# Antibody Fv swaps against a Brucellaceae DUF982 protein

The target is a DUF982 domain-containing protein from Brucellaceae, possibly one domain of it.

Target sequence: MPFRGNKYQGTYAPEDLRVLQVAYNRCCAVLDRCPTTHEDKEILARAIIRTYVSGAHDPDKIAEIVAKLELARV

Starting antibody Fv: VH: EVQLQESGAELVRPGTSVKMSCKAAGYTFTDYVMGWVKQRPGHGLEWIGDILPENGVTNYNEKFKGKATLTADTSSSTAYMQLSSLTSEDSALYYCARGLEDTTRYYGYWGQGTLVTVSA VL: DIVMTQSPASLSASVGETVTITCRASENIYNQLTWYQQKQGKSPQLLVYNANNLAEGVPSRFSGSGSGTQFSLKINSLQPEDFGSYYCQHHGSSQRTFGTGTKLEIK

Modelled complex:
């Protein structure tokens, strides 16, 4: 699971980490991916984070934005 | 090498608008936040806002909502900032700056600045 | 709204001295604080990120410390090239707030 470990705690408030984790899990559900084992989990997590830090804070909206871009890569 | 080349100095009249550019090279333009920062003598640095070019998501300082508009053109790897309804308070040096990494909220690379002078 | 108070506003020091610049936040900002250096006539440059991480190429005489509401930038054995302005920046989920700046002049 992304967003665990010391590199995130202290840098993000606990509320931020919860939003990021929810957005990531919802994005994986939209893409039909296992959130813990998919080979691109780190790439997806980074996309979630950068969408969050640029101003989108609703986890459903973040997941929609990121999933749409990921599906368009094909 | 990351390069941010900002557009040239602007001399403009009050009440008008100005649009400046920040052309990026040496990295994947879409994947990094581009921020904009104002600097006036005696006022230090002021954050204006950020944009993520891949999806157009923006985050503005409340003070600059209605004043600044951030856009990005991914086909030319260029970020833009438009300032509207210019007053003498808008005379400043304006920097574009890129996040250190794709996930960071602080800036690792800065343009050279665009000087805007608002004069009657 | 988080207020960032930077001090001192200016200071003069001799080459070889150790100086400390502080930045105080009005509420807990965890380690979400970064320091920039701006030499005269130049763009700002990243110095220390996330309170205590030196950016690439920054000399080890620079160090950042603190968490929560109180942060410091320390410069050991001050060199002539260290004069200029220093800014802290809070970088929260929605807010990016620079401190008011510290001008460091070398005697």
């Amino acid at each position: 699971m992304p967003f665990r470990g010391n590199k995130y705690q202290g840098t993000y408030a606990p509320e931020d980490l919860r939003v990021l984790q929810v957005a990531y899990n919802r994005c994986c559900a939209v893409l039909d991916r296992c959130p813990t084992t998919h080979e691109d989990k780190e790439i997806l997590a980074r996309a979630i984070i950068r969408t969050y830090v640029s101003g989108a804070h609703d986890p459903d909206k973040i997941a929609e934005i990121v999933a749409k871009l990921e599906l368009a890569r094909v | 090498e990351v390069q941010l080349q900002e557009s040239g100095a602007e001399l403009v009249r009050p009440g008008t608008s100005v649009k400046m550019s920040c052309k990026a090279a040496g990295y994947t333009f879409t994947d990094y936040v581009m921020g904009w920062v104002k600097q006036r003598p005696g006022h230090g640095l002021e954050w204006i806002g950020d944009i993520l070019p891949e999806n157009g998501v923006t985050n503005y300082n409340e003070k600059f909502k209605g004043k600044a508009t951030l856009t990005a053109d991914t086909s030319s790897s260029t970020a833009y900032m438009q300032l509207s309804s210019l007053t003498s308070e808008d005379s400043a040096l304006y920097y574009c700056a890129r996040g250190l990494e794709d996930t960071t909220r602080y800036y690792g690379y800065w343009g050279q600045g665009t000087l805007v002078t608002v004069s009657a | 709204d988080i207020v960032m108070t930077q001090s001192p506003a200016s200071l003069s020091a001799s080459v070889g001295e150790t100086v400390t610049i502080t930045c105080r936040a009005s509420e807990n900002i965890y380690n979400q604080l970064t320091w920039y250096q701006q030499k005269q006539g130049k763009s700002p440059q990243l110095l220390v990120y996330n309170a205590n991480n030196l950016a690439e190429g920054v000399p080890s005489r620079f160090s950042g410390s603190g968490s929560g509401t109180q942060f410091s930038l320390k410069i050991n054995s001050l060199q002539p090239e260290d004069f200029g302005s220093y800014y802290c920046q809070h970088h929260g989920s929605s807010q990016r707030t620079f401190g008011t700046g510290t001008k460091l002049e070398i005697k």

The site combines an N-terminal stretch around target G10–D16, a helical face spanning R46–S54, the following G55–H57 loop, and nearby I65 and L69. Numbering is sequential along each chain and follows no antibody scheme.

All structures and outcomes here are computed predictions, and none comes from an assay. Each variant is built on and compared with the reference, the best design so far.

## 1. Heavy-chain D102G, T103D; light-chain Y30N, Q32N

These four swaps make binding far less likely, by the model. In the reference, heavy-chain D102 forms salt bridges with target R46 and R50, and T103 rests against R46 and I49. Light-chain Y30 covers target A13 and P14, while Q32 hydrogen-bonds to the T11 backbone. The variant has no reliable pose, and no single swap can be blamed.

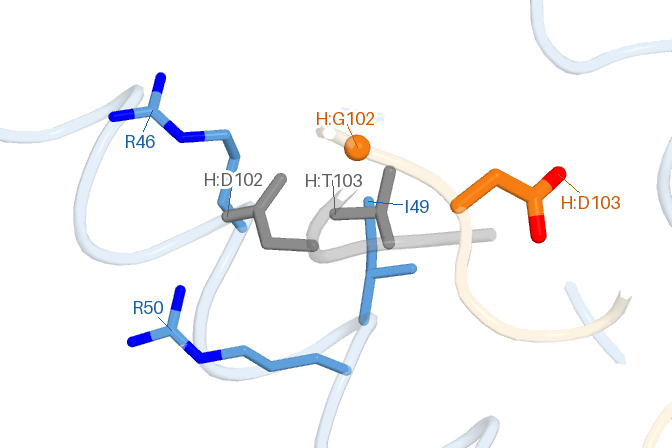
Heavy-chain T103D and D102G overlaid on the reference pose near target R46, I49 and R50, with old side chains gray, new ones orange and target residues blue. Throughout, dashed lines are the polar contacts of just the one model drawn; only those that persist from model to model count as bonds in the text.

## 2. Light-chain R96P

With light-chain R96P, the model rates the Fv far less likely to bind. This CDR-L3 arginine hydrogen-bonds to the backbone of target V53. Proline cannot donate that bond and also constrains the loop, which may explain why no dependable pose emerges.

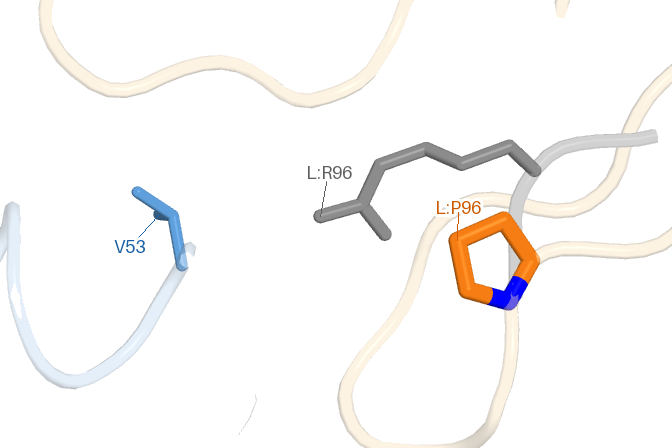
Light-chain R96P beside target V53.

## 3. Heavy-chain L52D

Heavy-chain L52D is far less likely to bind, by the model, and its placement is uncertain. The CDR-H2 leucine lies against target R50 and S54. Aspartate could in principle pair with arginine, but this position appears to need nonpolar packing instead.

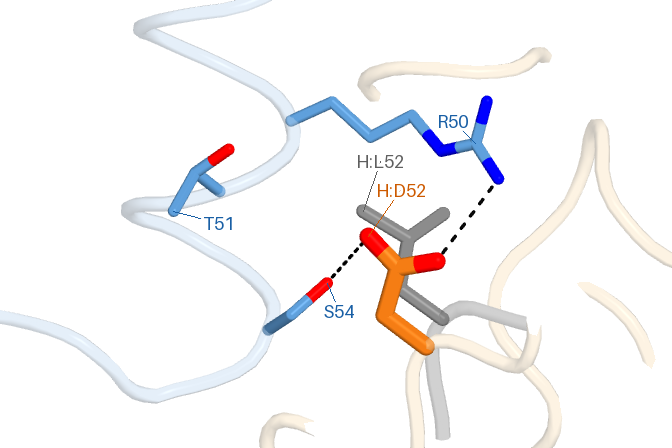
Heavy-chain L52D with target R50, T51 and S54.

## 4. Heavy-chain L52F

The heavy-chain L52F swap sharply lowers the predicted chance of binding, leaving no settled pose. Phenylalanine is hydrophobic like leucine, so shape probably matters too: its rigid ring may not fit against target R50 and S54.

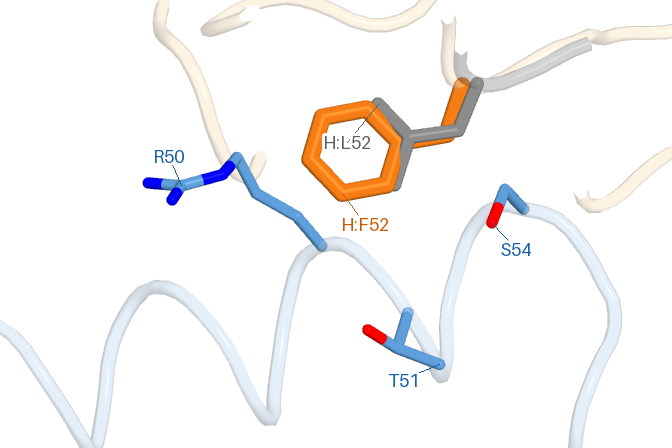
Heavy-chain L52F near target R50, T51 and S54.

## 5. Light-chain A55L

Light-chain A55L is about as likely to bind as the reference, by the model. Neither side chain makes lasting contact with the target from this CDR-L2 position, and the swap is not kept.

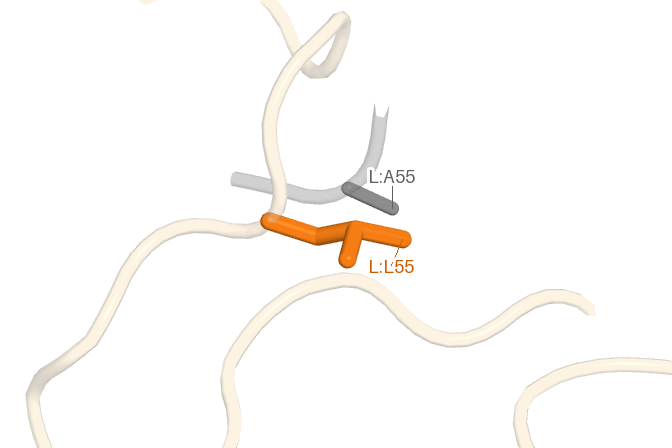
Light-chain A55L, with no target residue close enough to draw.

## 6. Light-chain R96I

Light-chain R96I makes binding far less likely in the model, with no trustworthy pose. Isoleucine lacks proline's backbone constraint yet fares similarly. This suggests that arginine's reach and polar tip, which bonds to the target V53 backbone, are what both swaps miss.

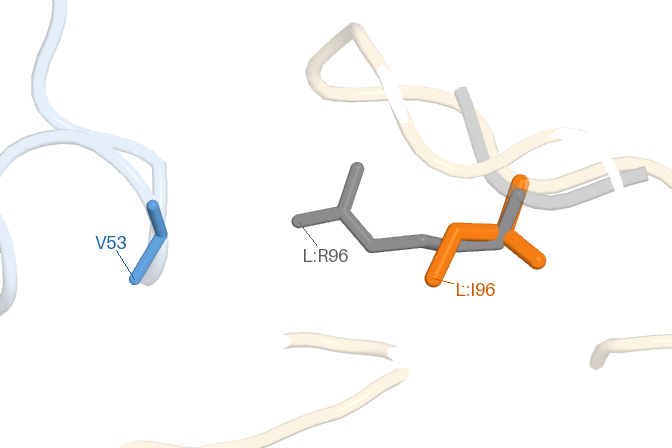
Light-chain R96I beside target V53.

## 7. Heavy-chain T30D, D102P, T103D; light-chain Y30N

By the model, this combination is far less likely to bind. Heavy-chain T30 has no stable target contact, but the other swaps replace side chains facing target R46, R50, I49, A13 and P14. As in variant 1, moving the acid from heavy-chain position 102 to 103 does not preserve a clear pose, although the accompanying swaps obscure the cause.

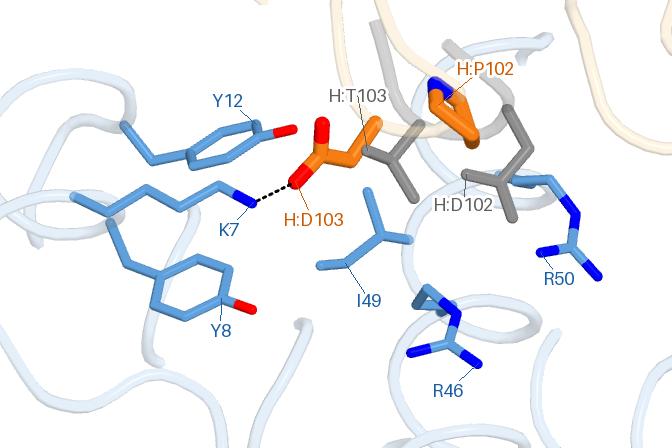
Heavy-chain T103D and D102P with target residues including Y12, R46, I49 and R50.

## 8. Heavy-chain L52Y, V57Q, T103M; light-chain S93D

Together these swaps give a variant the model finds far less likely to bind and cannot place with confidence. In the reference, heavy-chain V57 lies along target S54–A56, and light-chain S93 touches target Y52 and hydrogen-bonds through its backbone to H57. All three heavy-chain replacements add bulk at packed positions, so crowding is plausible but not isolated.

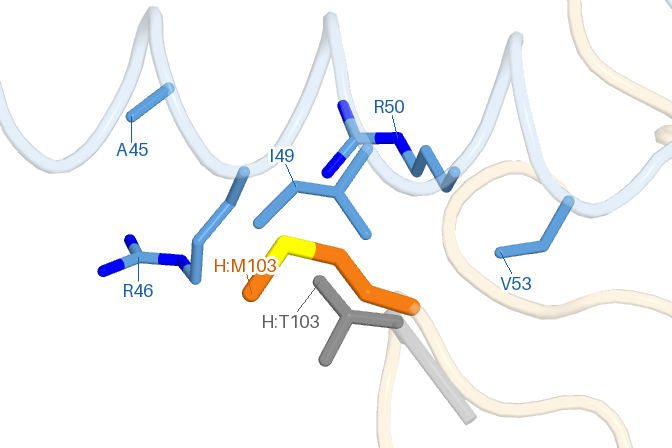
Heavy-chain T103M overlaid on the reference pose near target R46, I49, R50 and V53.

## 9. Heavy-chain N55E

Heavy-chain N55E leaves the Fv far less likely to bind, by the model. The asparagine hydrogen-bonds to target T51 and leans on I65. Glutamate is longer and puts charge near that hydrophobic residue, a possible reason the pose becomes unreliable.

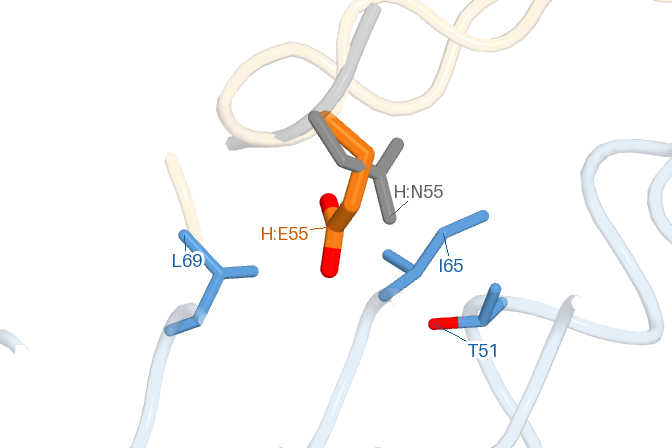
Heavy-chain N55E overlaid on the reference pose near target T51, I65 and L69.

## 10. Heavy-chain L52Q

The model finds heavy-chain L52Q less likely to bind. Glutamine still touches target S54 but no longer R50, against which heavy-chain D102 now packs. Heavy-chain V33 and N59 lose contacts with S54, and R105 loses its hydrogen bond to target T11. With the aspartate and phenylalanine results, this points to a preference for an aliphatic side chain.

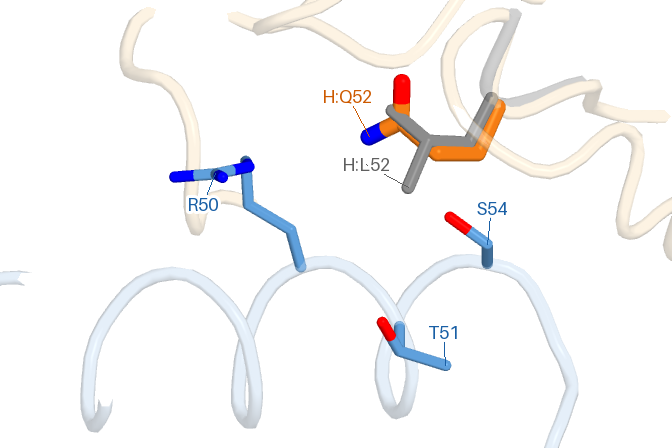
Heavy-chain L52Q with target R50, T51 and S54.

## 11. Light-chain N31T

With light-chain N31T, the modelled likelihood of binding is essentially unchanged. Threonine retains the backbone-to-backbone hydrogen bond with target G10 and trades packing there for hydrogen bonds to the G10 and T11 backbone. The swap is not carried forward.

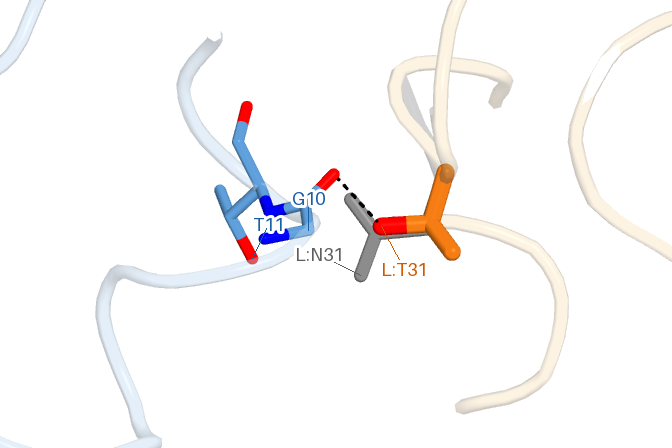
Light-chain N31T beside target G10 and T11.

## 12. Heavy-chain R105M

Heavy-chain R105M is more likely to bind, by the model, and becomes the reference. Methionine gives up arginine's hydrogen bond to the target T11 backbone but still nestles against Y12 and V53. Light-chain S93 also gains a hydrogen bond to target D16. A flexible, uncharged side chain probably suits this largely nonpolar patch better.

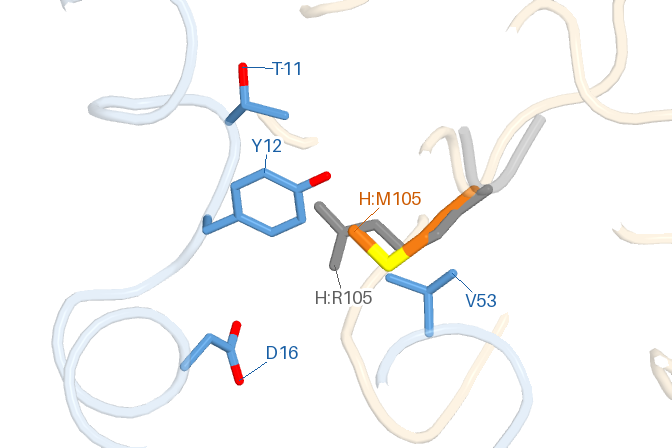
Heavy-chain R105M with target T11, Y12, D16 and V53.

## 13. Heavy-chain L52I, V57Y, T103G; light-chain N31S

This set is far less likely to bind, according to the model. Heavy-chain I52 preserves leucine's contacts, but Y57 leaves target S54–A56 for I65. Heavy-chain G103 keeps a backbone hydrogen bond to target Y12 while losing the packing on R46 and I49, and light-chain S31 only grazes target G10.

Heavy-chain E54 and N55 also lose contacts. New ones from heavy-chain D102 and light-chain N50 apparently do not compensate, and the individual effects cannot be separated.

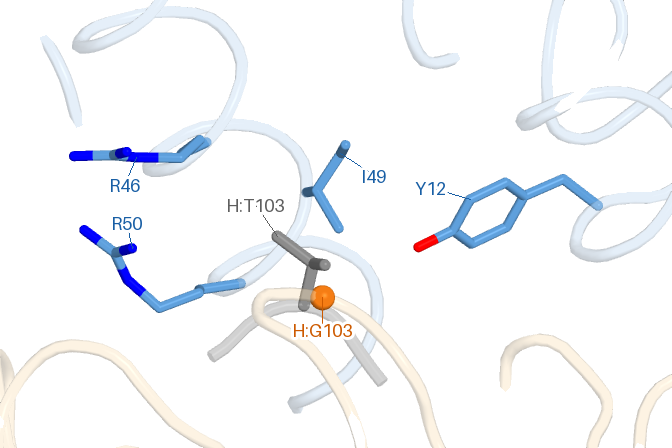
Heavy-chain T103G near target Y12, R46, I49 and R50.

## 14. Heavy-chain T103V, M105R; light-chain Y30N, S94P

The predicted chance of binding falls steeply with these swaps, and no firm pose remains. They remove the heavy-chain T103 hydroxyl, undo the methionine swap, take away the light-chain ring over target A13 and P14, and put proline near target H57. Every variant carrying light-chain Y30N fares poorly, but it is never tested alone.

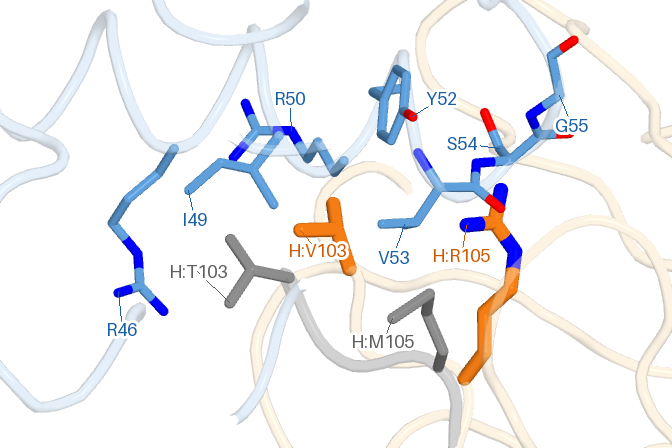
Heavy-chain T103V and M105R overlaid on the reference pose near target R46, I49, R50 and V53.

## 15. Heavy-chain D31Q

Heavy-chain D31Q makes binding more likely, by the model, and is kept. Both residues rest against target R50 from CDR-H1, so the contacts do not explain the gain. Evidently, proximity to an arginine does not always call for an acid.

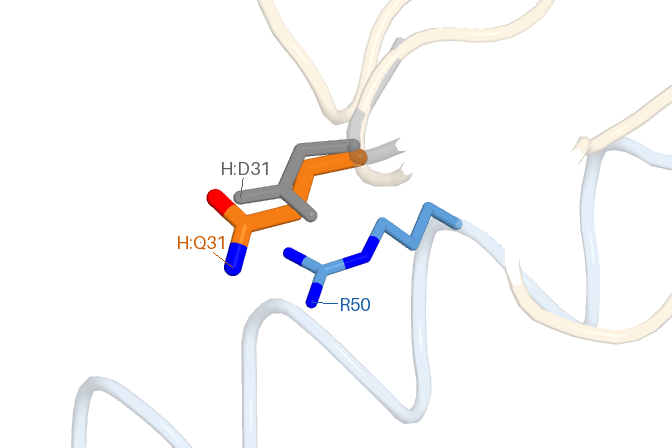
Heavy-chain D31Q beside target R50.

## 16. Heavy-chain V57I, N59P, G99L; light-chain Q95L

With these four swaps the Fv is more likely to bind, by the model, and all are retained. Heavy-chain I57 covers target S54 and G55 but no longer A56. Heavy-chain P59 packs against S54, replacing a backbone hydrogen bond and a G55 contact. Heavy-chain L99 just brushes target V53, and light-chain L95 has no persistent contact.

Elsewhere on the heavy chain, N55 leaves target T51 and I65 to hydrogen-bond with S54, M105 reaches target Y52, and D102 gains packing on R50 as E54 loses it. Added nonpolar packing may help, but no swap can be credited individually.

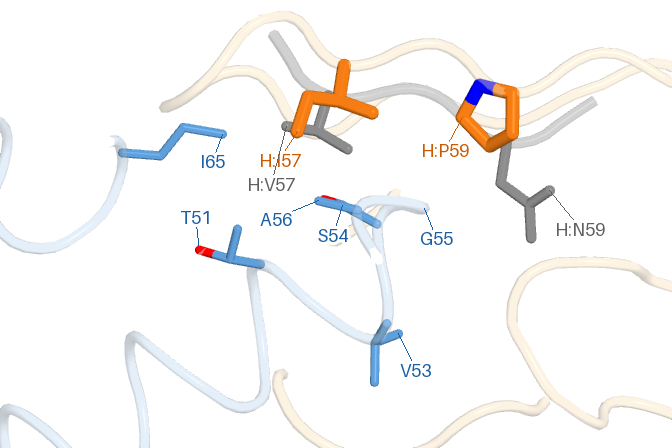
Heavy-chain V57I and N59P with target residues including V53, S54, G55 and A56.

## Final design and target preferences

Variant 16 is the best overall, with a confidently modelled interface and a far higher predicted likelihood of binding than the start. It carries heavy-chain D31Q, V57I, N59P, G99L and R105M, plus light-chain Q95L.

Final sequence: VH: EVQLQESGAELVRPGTSVKMSCKAAGYTFTQYVMGWVKQRPGHGLEWIGDILPENGITPYNEKFKGKATLTADTSSSTAYMQLSSLTSEDSALYYCARLLEDTTMYYGYWGQGTLVTVSA VL: DIVMTQSPASLSASVGETVTITCRASENIYNQLTWYQQKQGKSPQLLVYNANNLAEGVPSRFSGSGSGTQFSLKINSLQPEDFGSYYCQHHGSSLRTFGTGTKLEIK

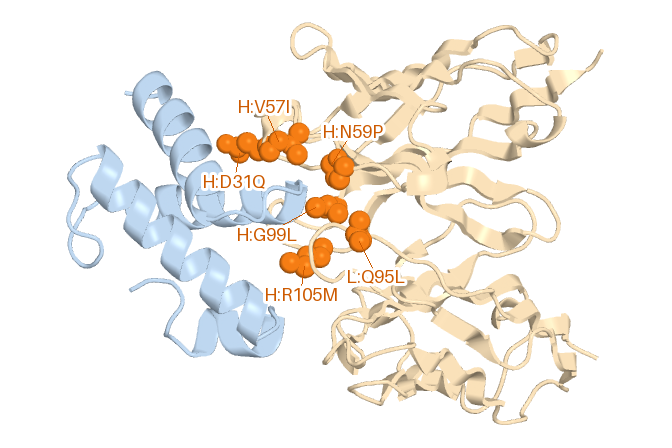
The final complex, with the target pale blue, the binder pale orange and side chains that differ from the start as orange spheres.

The predictions favor acids at heavy-chain 54 and 102, pairing with target R50 and, for D102, R46, with neutral Q31 alongside. They favor nonpolar packing around target S54 from heavy-chain V33, L52, I57 and P59, and methionine at 105 against target Y12, Y52 and V53. Heavy-chain N55 supplies a neutral hydrogen bond, and T103 fits against target R46 and I49. Light-chain Y30 covers target A13 and P14, while N31 and Q32 make polar contacts with G10 and D16.

The predictions disfavor aspartate, glutamine or phenylalanine at heavy-chain 52 and glutamate at heavy-chain 55. They also disfavor proline or isoleucine in place of light-chain R96, although that arginine is not among the final contacts. Replacing heavy-chain D102, heavy-chain T103 or light-chain Y30 looks risky, on evidence from combined swaps only.